The starting design is a nanobody modelled against the LpdD-like chaperone-like domain-containing protein from Bilophila. Its CDR loops sit across a target strand and the neighbouring helix.

Target: MIGDATLTRLVRGKEIVLNARRQGGDCLLSVTGGDAPHIGAAALCADGEIRRLDRNGHREGELAAELAERAASKLGCCVCAVCGIHFDGISRAEIASVVAAVRDMADTWLGSASHH

Starting nanobody: EVKLVESGGGLVQPGGSLRLSCAASGGDGIIARLGWYRQTPGKQRDLVADIGYSGSANYGDSVKGRFTISRDNTKNTVYLQMNSLKPEDTAVYYCARFRLPPRPGGRPPPAYWGQGTQVTVSS

This is the structural model for those sequences.
């Protein structure tokens, strides 16, 4: 059974934190970090649909939707994912590193759920 | 209410190709996972392929390597490219959405279904 979890990766010397919290049979997922952690986007995967709210025009909305769908598919539940990661002066290569770190944390978290 | 509309079926010779489309409308979200099922008379609907939001796809064993599922989230549309068609691919093809994500290899939960499109493979 998957419970609450917290995973951390470093990108450019700053923490990116993935936090998963069970809410009954469902899951809240938070990914935040960098120079200025915040709420940049949210995505809800429920009833076979993804609904998304983007605050800032960053790619955080796509990442939130991806994470919500992946977790909902693996766990068989409703997932709300919130992403807010900011780095001053971030490059395209650094954005790719952030996305890769988040995906790696998600893979690790969801892989631990499937070991038993 | 979400409506699924299939298109692209038809008659094709063995070895030929067809491309099916399934457009979803009437909802306010992007469909998390869409799939294609097929049915011959007197049999249950069998999974052909499904695809999630990020492009993660599953295929039935009999179509692996010949069929490719893809999606365009801006149009809420899923495509099935069917290559190297065989007479045993003859069926009504249904687009379906799931209320809950399907388990790997499992039966889908209750879902909305399209009306179906006929694919006939014969010489």

Numbering is sequential along each chain, not an antibody scheme. In CDR1, I30 and A32 make backbone hydrogen bonds with target I50 and G48, while D28 and R33 form salt bridges with target R51 and E69. Y53 in CDR2 lies between strand and helix. In CDR3, R97 pairs with target E49, and P101 rests on target A72 and S73. All structures and binding changes here are a model's predictions, not measurements.

The first design is F98L, at a CDR3 residue that only grazes target G48. Predicted affinity decreases relative to the start, and the model cannot place the nanobody reliably. With so little direct contact, the ring may be supporting the loop's shape.

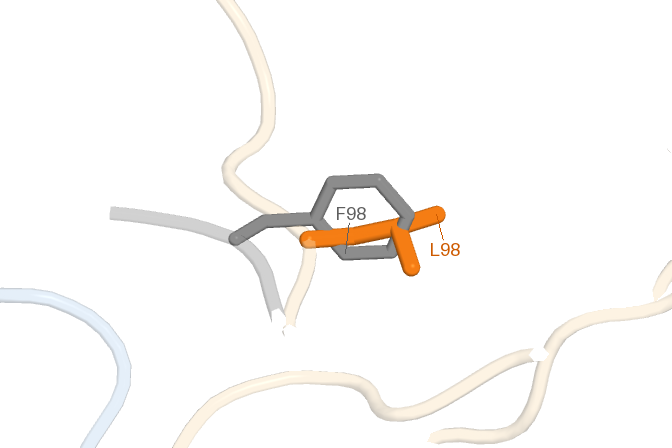
F98L laid onto the earlier pose, with the old side chain gray and the new one orange; target residues, blue in close-ups, are too distant to appear. These views use one predicted model apiece and draw its polar contacts as dashes; the text follows the consensus of the predictions, so the two can differ.

P102R replaces a CDR3 proline with no consistent target contact. The modelled interaction gets stronger, and this becomes the running best. The arginine merely brushes target G76, but S54 gains hydrogen bonds to target E69 and Y53 reaches target E66, while D28 loses its salt bridge. Removing the proline may let the nanobody settle differently against the helix.

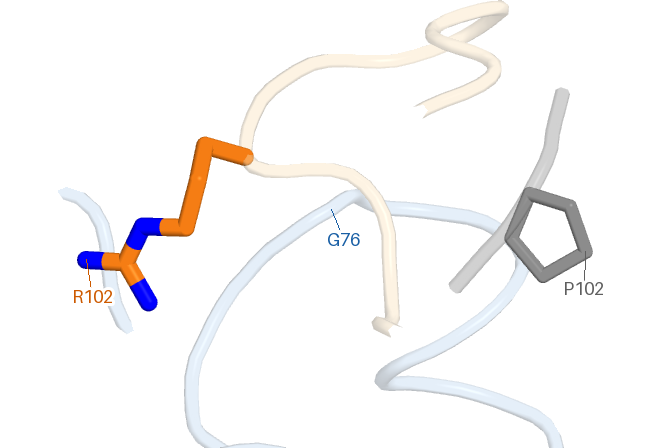
P102R near target G76, with the old binder laid onto the new pose.

I31L alters a CDR1 residue in light contact with target G48. It is predicted to be very damaging, and no dependable pose emerges. Isoleucine branches closer to the backbone than leucine, which may help hold its neighbours extended for pairing with the target strand.

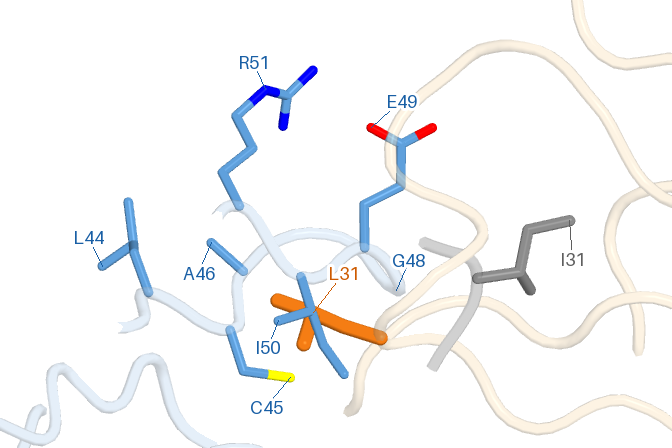
I31L on the earlier pose, beside target residues L44 through R51.

G29I adds a side chain where glycine skims target E49, I50 and R51. Predicted binding is sharply reduced, and the placement becomes uncertain. The loop probably needs glycine's small size or backbone freedom here.

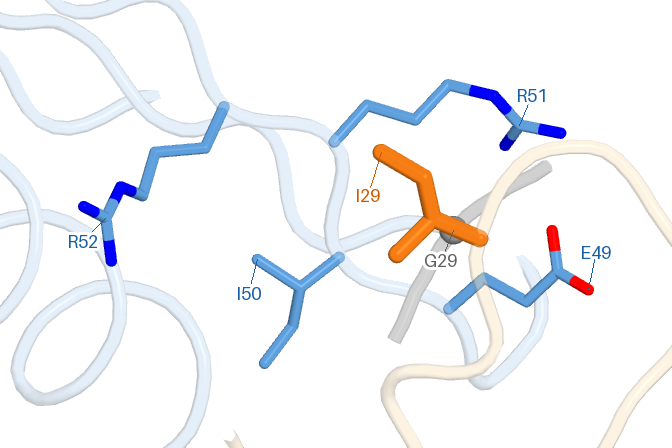
G29I on the earlier pose, with target E49, I50, R51 and R52.

Y53A+R97I changes two loops. Y53 lies against target I50, A65, E66 and E69 and hydrogen bonds to target R52, while R97 engages the charge of target E49 and the backbone of target D47. The modelled interaction gets much weaker, with no convincing pose. Losing both aromatic packing and a charge pair is the likely cause, though their shares cannot be separated.

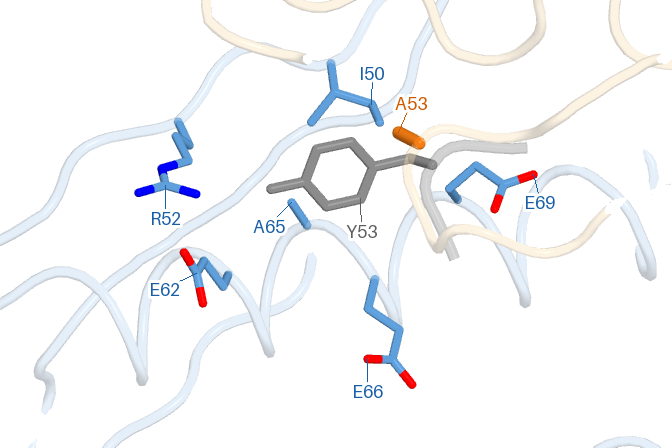
Y53A with target I50, R52, E62, A65, E66 and E69.

G52S edits a CDR2 glycine at the fringe of target E69. Predicted affinity increases, so the edit is carried forward. Serine's contact is just as light, while R33 loses its salt bridge and Y53 its hydrogen bonds to target R52 and E69. The contacts do not explain the gain, although serine might steady the loop.

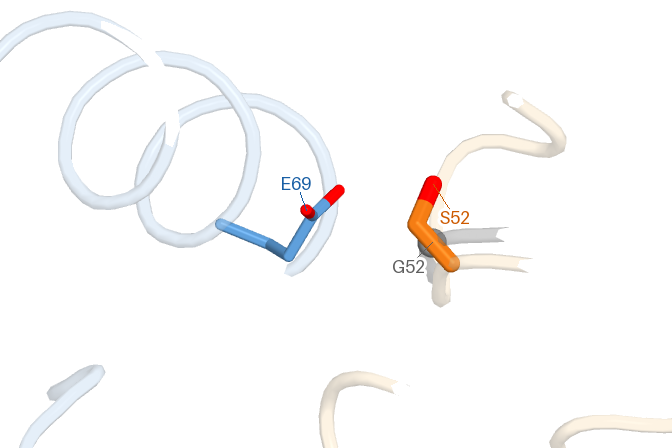
G52S beside target E69.

D28L removes an aspartate that, in the running best, again pairs with target R51 and sits near the like-charged target E49. This is expected to hurt badly. The model finds no reliable pose, suggesting that the attraction to arginine is worth more than relief from the nearby repulsion.

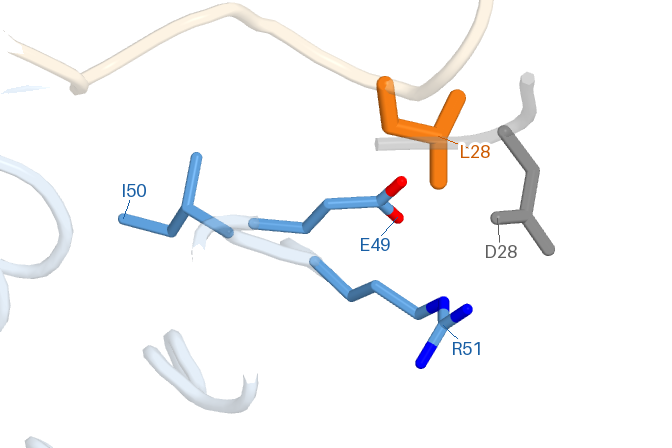
D28L with target E49, I50 and R51.

L100F enlarges a CDR3 leucine resting on target G48. Predicted binding is reduced. The ring also reaches target S73, but S54 loses its hydrogen bonds to target E69, and Y53 trades packing against target E66 for hydrogen bonds. The extra bulk may shift CDR2 along the helix.

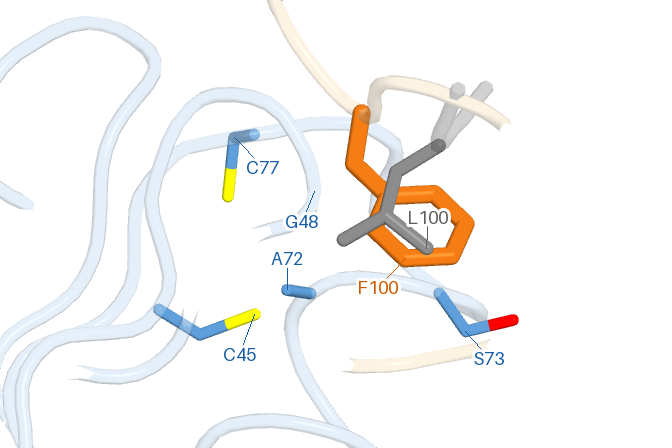
L100F among target C45, G48, A72, S73 and C77.

P109T swaps a CDR3 proline that has no lasting contact with the target. The edit is predicted to be advantageous and joins the running best. Threonine makes no steady contact either, so any explanation is indirect, perhaps a change in loop conformation.

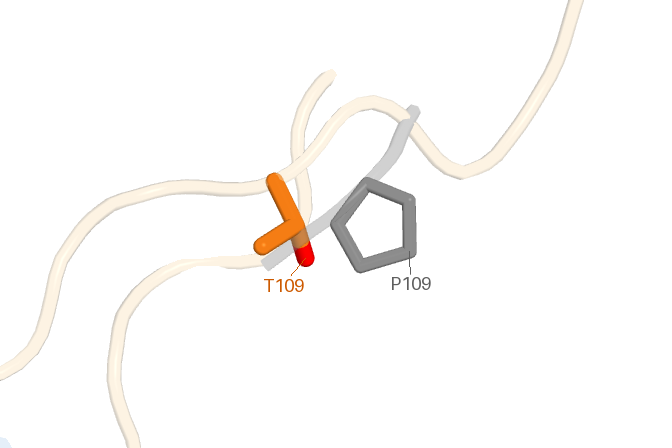
P109T, with no target residue near enough to draw.

S56N changes a CDR2 serine that is also off the interface. Predicted binding is essentially unchanged, and serine stays. Asparagine finds no partner, as might be expected for an exposed polar swap.

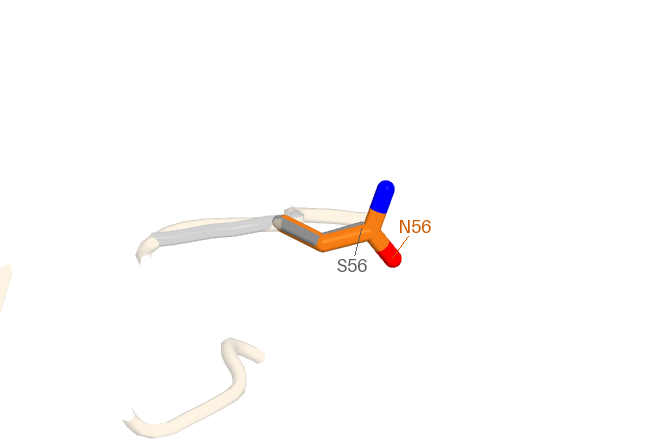
S56N, with no target residue within drawing range.

In S54R+P104I, the outgoing serine hydrogen bonds to target E69 and leans on target R70, and the proline lies against target L75. Predicted affinity decreases steeply. I104 keeps the packing and adds a backbone hydrogen bond to target L75. R54 meets target E66, but loses the bonds to target E69 and brings its positive charge near target R70. That makes R54 the likelier cause, though neither edit is tested alone.

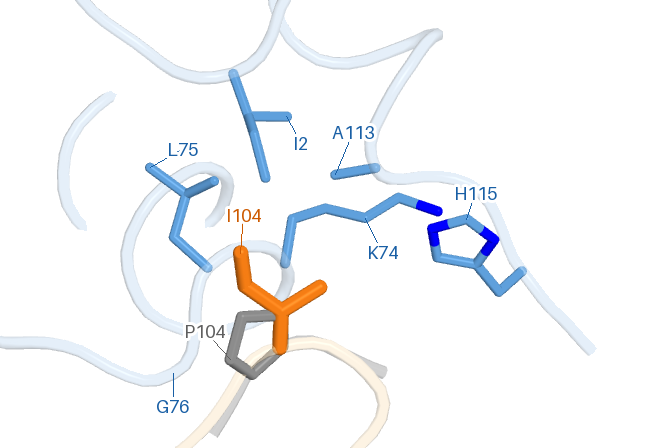
P104I with nearby target residues, including K74, L75 and G76.

G29Y+L100Q replaces the glycine skirting target E49 to R51 and the leucine on target G48. Together they are predicted to be severely damaging, leaving the pose unresolved. Crowding at binder position 29 would agree with G29I, but a polar residue at 100 could also contribute.

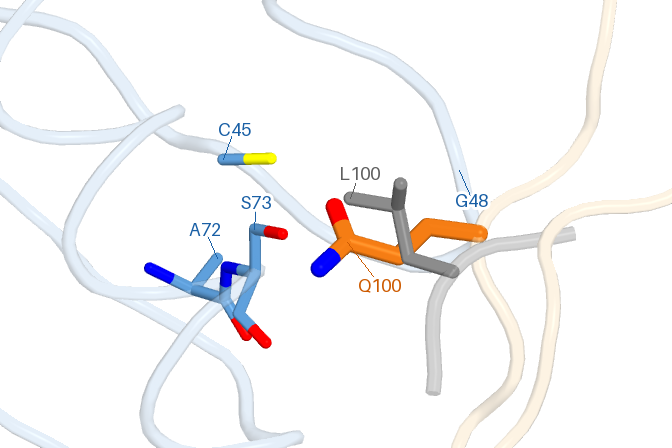
L100Q with target C45, G48, A72 and S73.

P104A changes only the proline against target L75. It is predicted to be tolerated, with no clear gain, so proline is kept. Alanine retains the packing and adds a backbone hydrogen bond to the same residue. The ring seems dispensable, which adds to the suspicion of S54R without clearing the bulkier P104I.

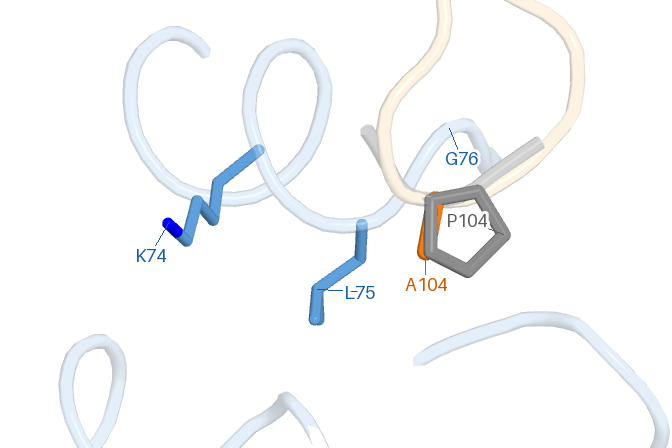
P104A beside target K74, L75 and G76.

S52H puts a ring where serine lightly meets target E69. The modelled interaction gets far weaker. Histidine presses on that glutamate and hydrogen bonds to it, but S54 loses its own bonds there and Y53 leaves target E66. The new contact seems to displace more useful ones.

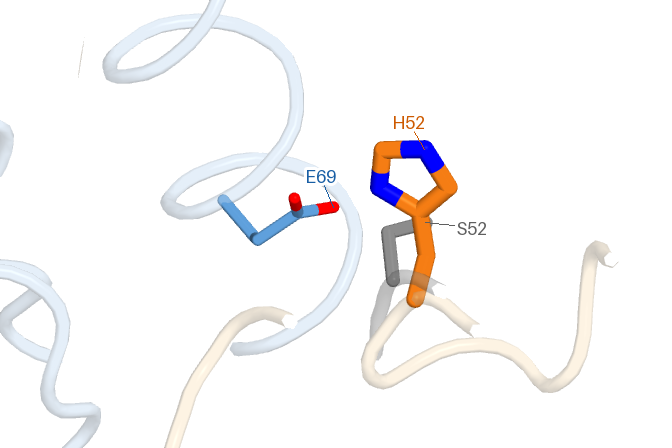
S52H next to target E69.

S52Y replaces the same serine at the edge of target E69. This too is expected to hurt greatly. Tyrosine lies against the glutamate, while Y53 loses its packing with target E66 and E69 and S54 loses a backbone hydrogen bond. Both rings point to a site with room for only a small side chain.

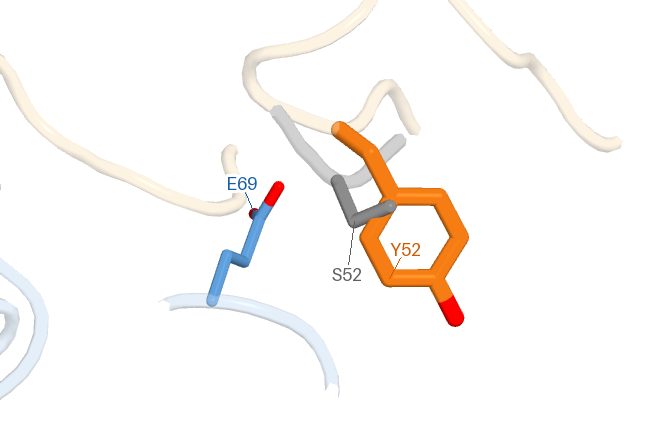
S52Y next to target E69.

I30L edits the residue whose backbone pairs with target I50. Predicted affinity decreases. Leucine keeps that bond and adds packing, and G29 gains a hydrogen bond to target E49, but R97 no longer packs against that glutamate. As at binder position 31, isoleucine's branching may better suit an extended backbone.

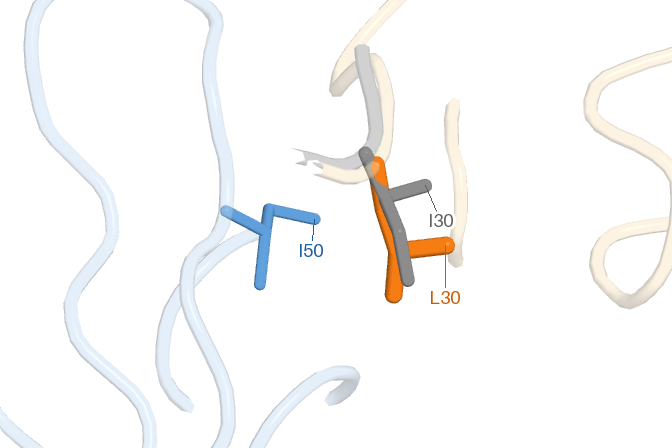
I30L against target I50.

F98H exchanges the phenylalanine that grazes target G48 for a polar ring. Predicted binding is greatly reduced. Histidine makes the same faint contact, yet S54 loses its hydrogen bonds to target E69. Taken with F98L, this suggests that a large hydrophobic ring helps organise the nanobody's own loops.

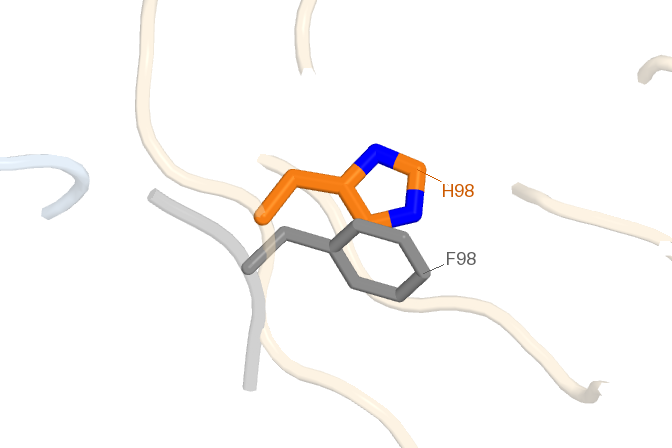
F98H, with no target residue close enough to show.

A57I+R102T alters a CDR2 alanine without steady target contact and the arginine brushing target G76. Predicted binding is improved, and both edits are kept. I57 stays off the target and T102 remains peripheral, while I30 gains packing against target I50. A subtle repositioning is plausible, but neither edit can take the credit alone.

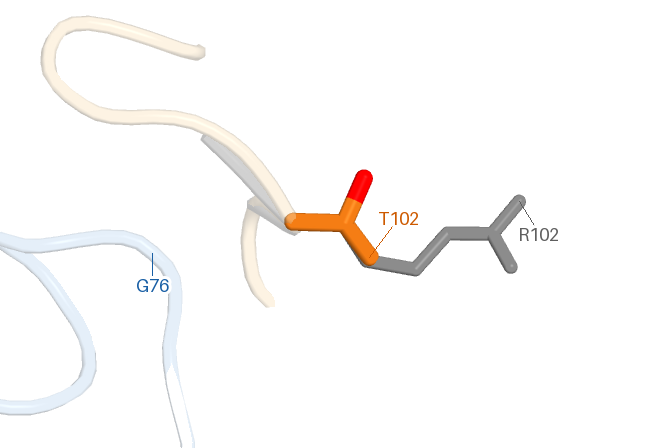
R102T near target G76.

L100V shortens the leucine lying on target G48. The modelled interaction gets weaker, so leucine stays. Valine keeps the contact, leaving no obvious explanation, although with L100F it suggests that leucine's size and shape fit best among those tried.

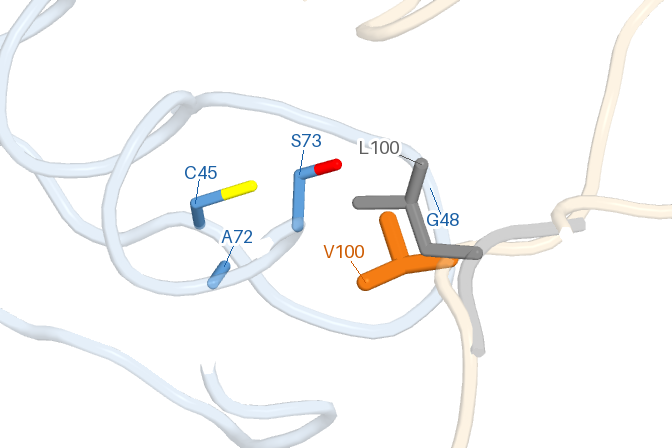
L100V with target C45, G48, A72 and S73.

The best design overall is G52S+A57I+P102T+P109T, with a confidently modelled interface and much stronger predicted binding than the start.

Final nanobody: EVKLVESGGGLVQPGGSLRLSCAASGGDGIIARLGWYRQTPGKQRDLVADISYSGSINYGDSVKGRFTISRDNTKNTVYLQMNSLKPEDTAVYYCARFRLPTRPGGRPTPAYWGQGTQVTVSS

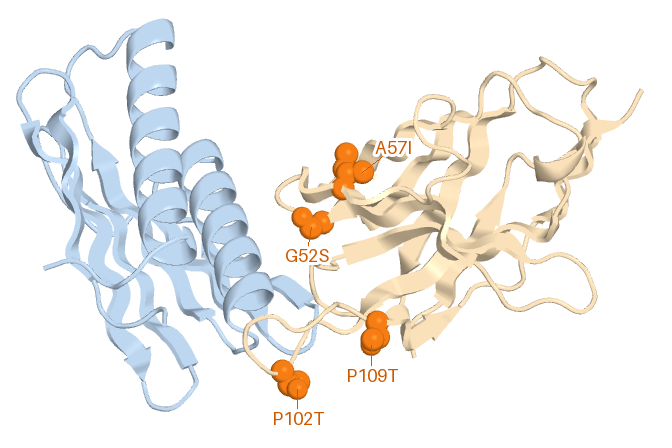
The final complex, with the target pale blue, the binder pale orange and side chains that differ from the start as orange spheres.

The predictions favor a binder that holds this target's strand and helix together. Along the strand, that means glycine at 29, isoleucines at 30 and 31, and backbone pairing from I30 and A32 to target I50 and G48. An acidic residue at 28 and a basic one at 97 complement target R51 and E49. On the helix, the preferred arrangement is aromatic Y53 flanked by small serines at 52 and 54, both of which hydrogen bond to target E69 in the final model. CDR3 does best with phenylalanine at 98 and leucine at 100, and accepts proline or alanine at 104 against target L75.

The models argue against bulk at binder positions 29 and 52, against removing the charge at 28, and probably against a positive charge beside target R70. The predicted gains come from positions with little direct contact, so they favor varying the periphery while preserving the central contacts.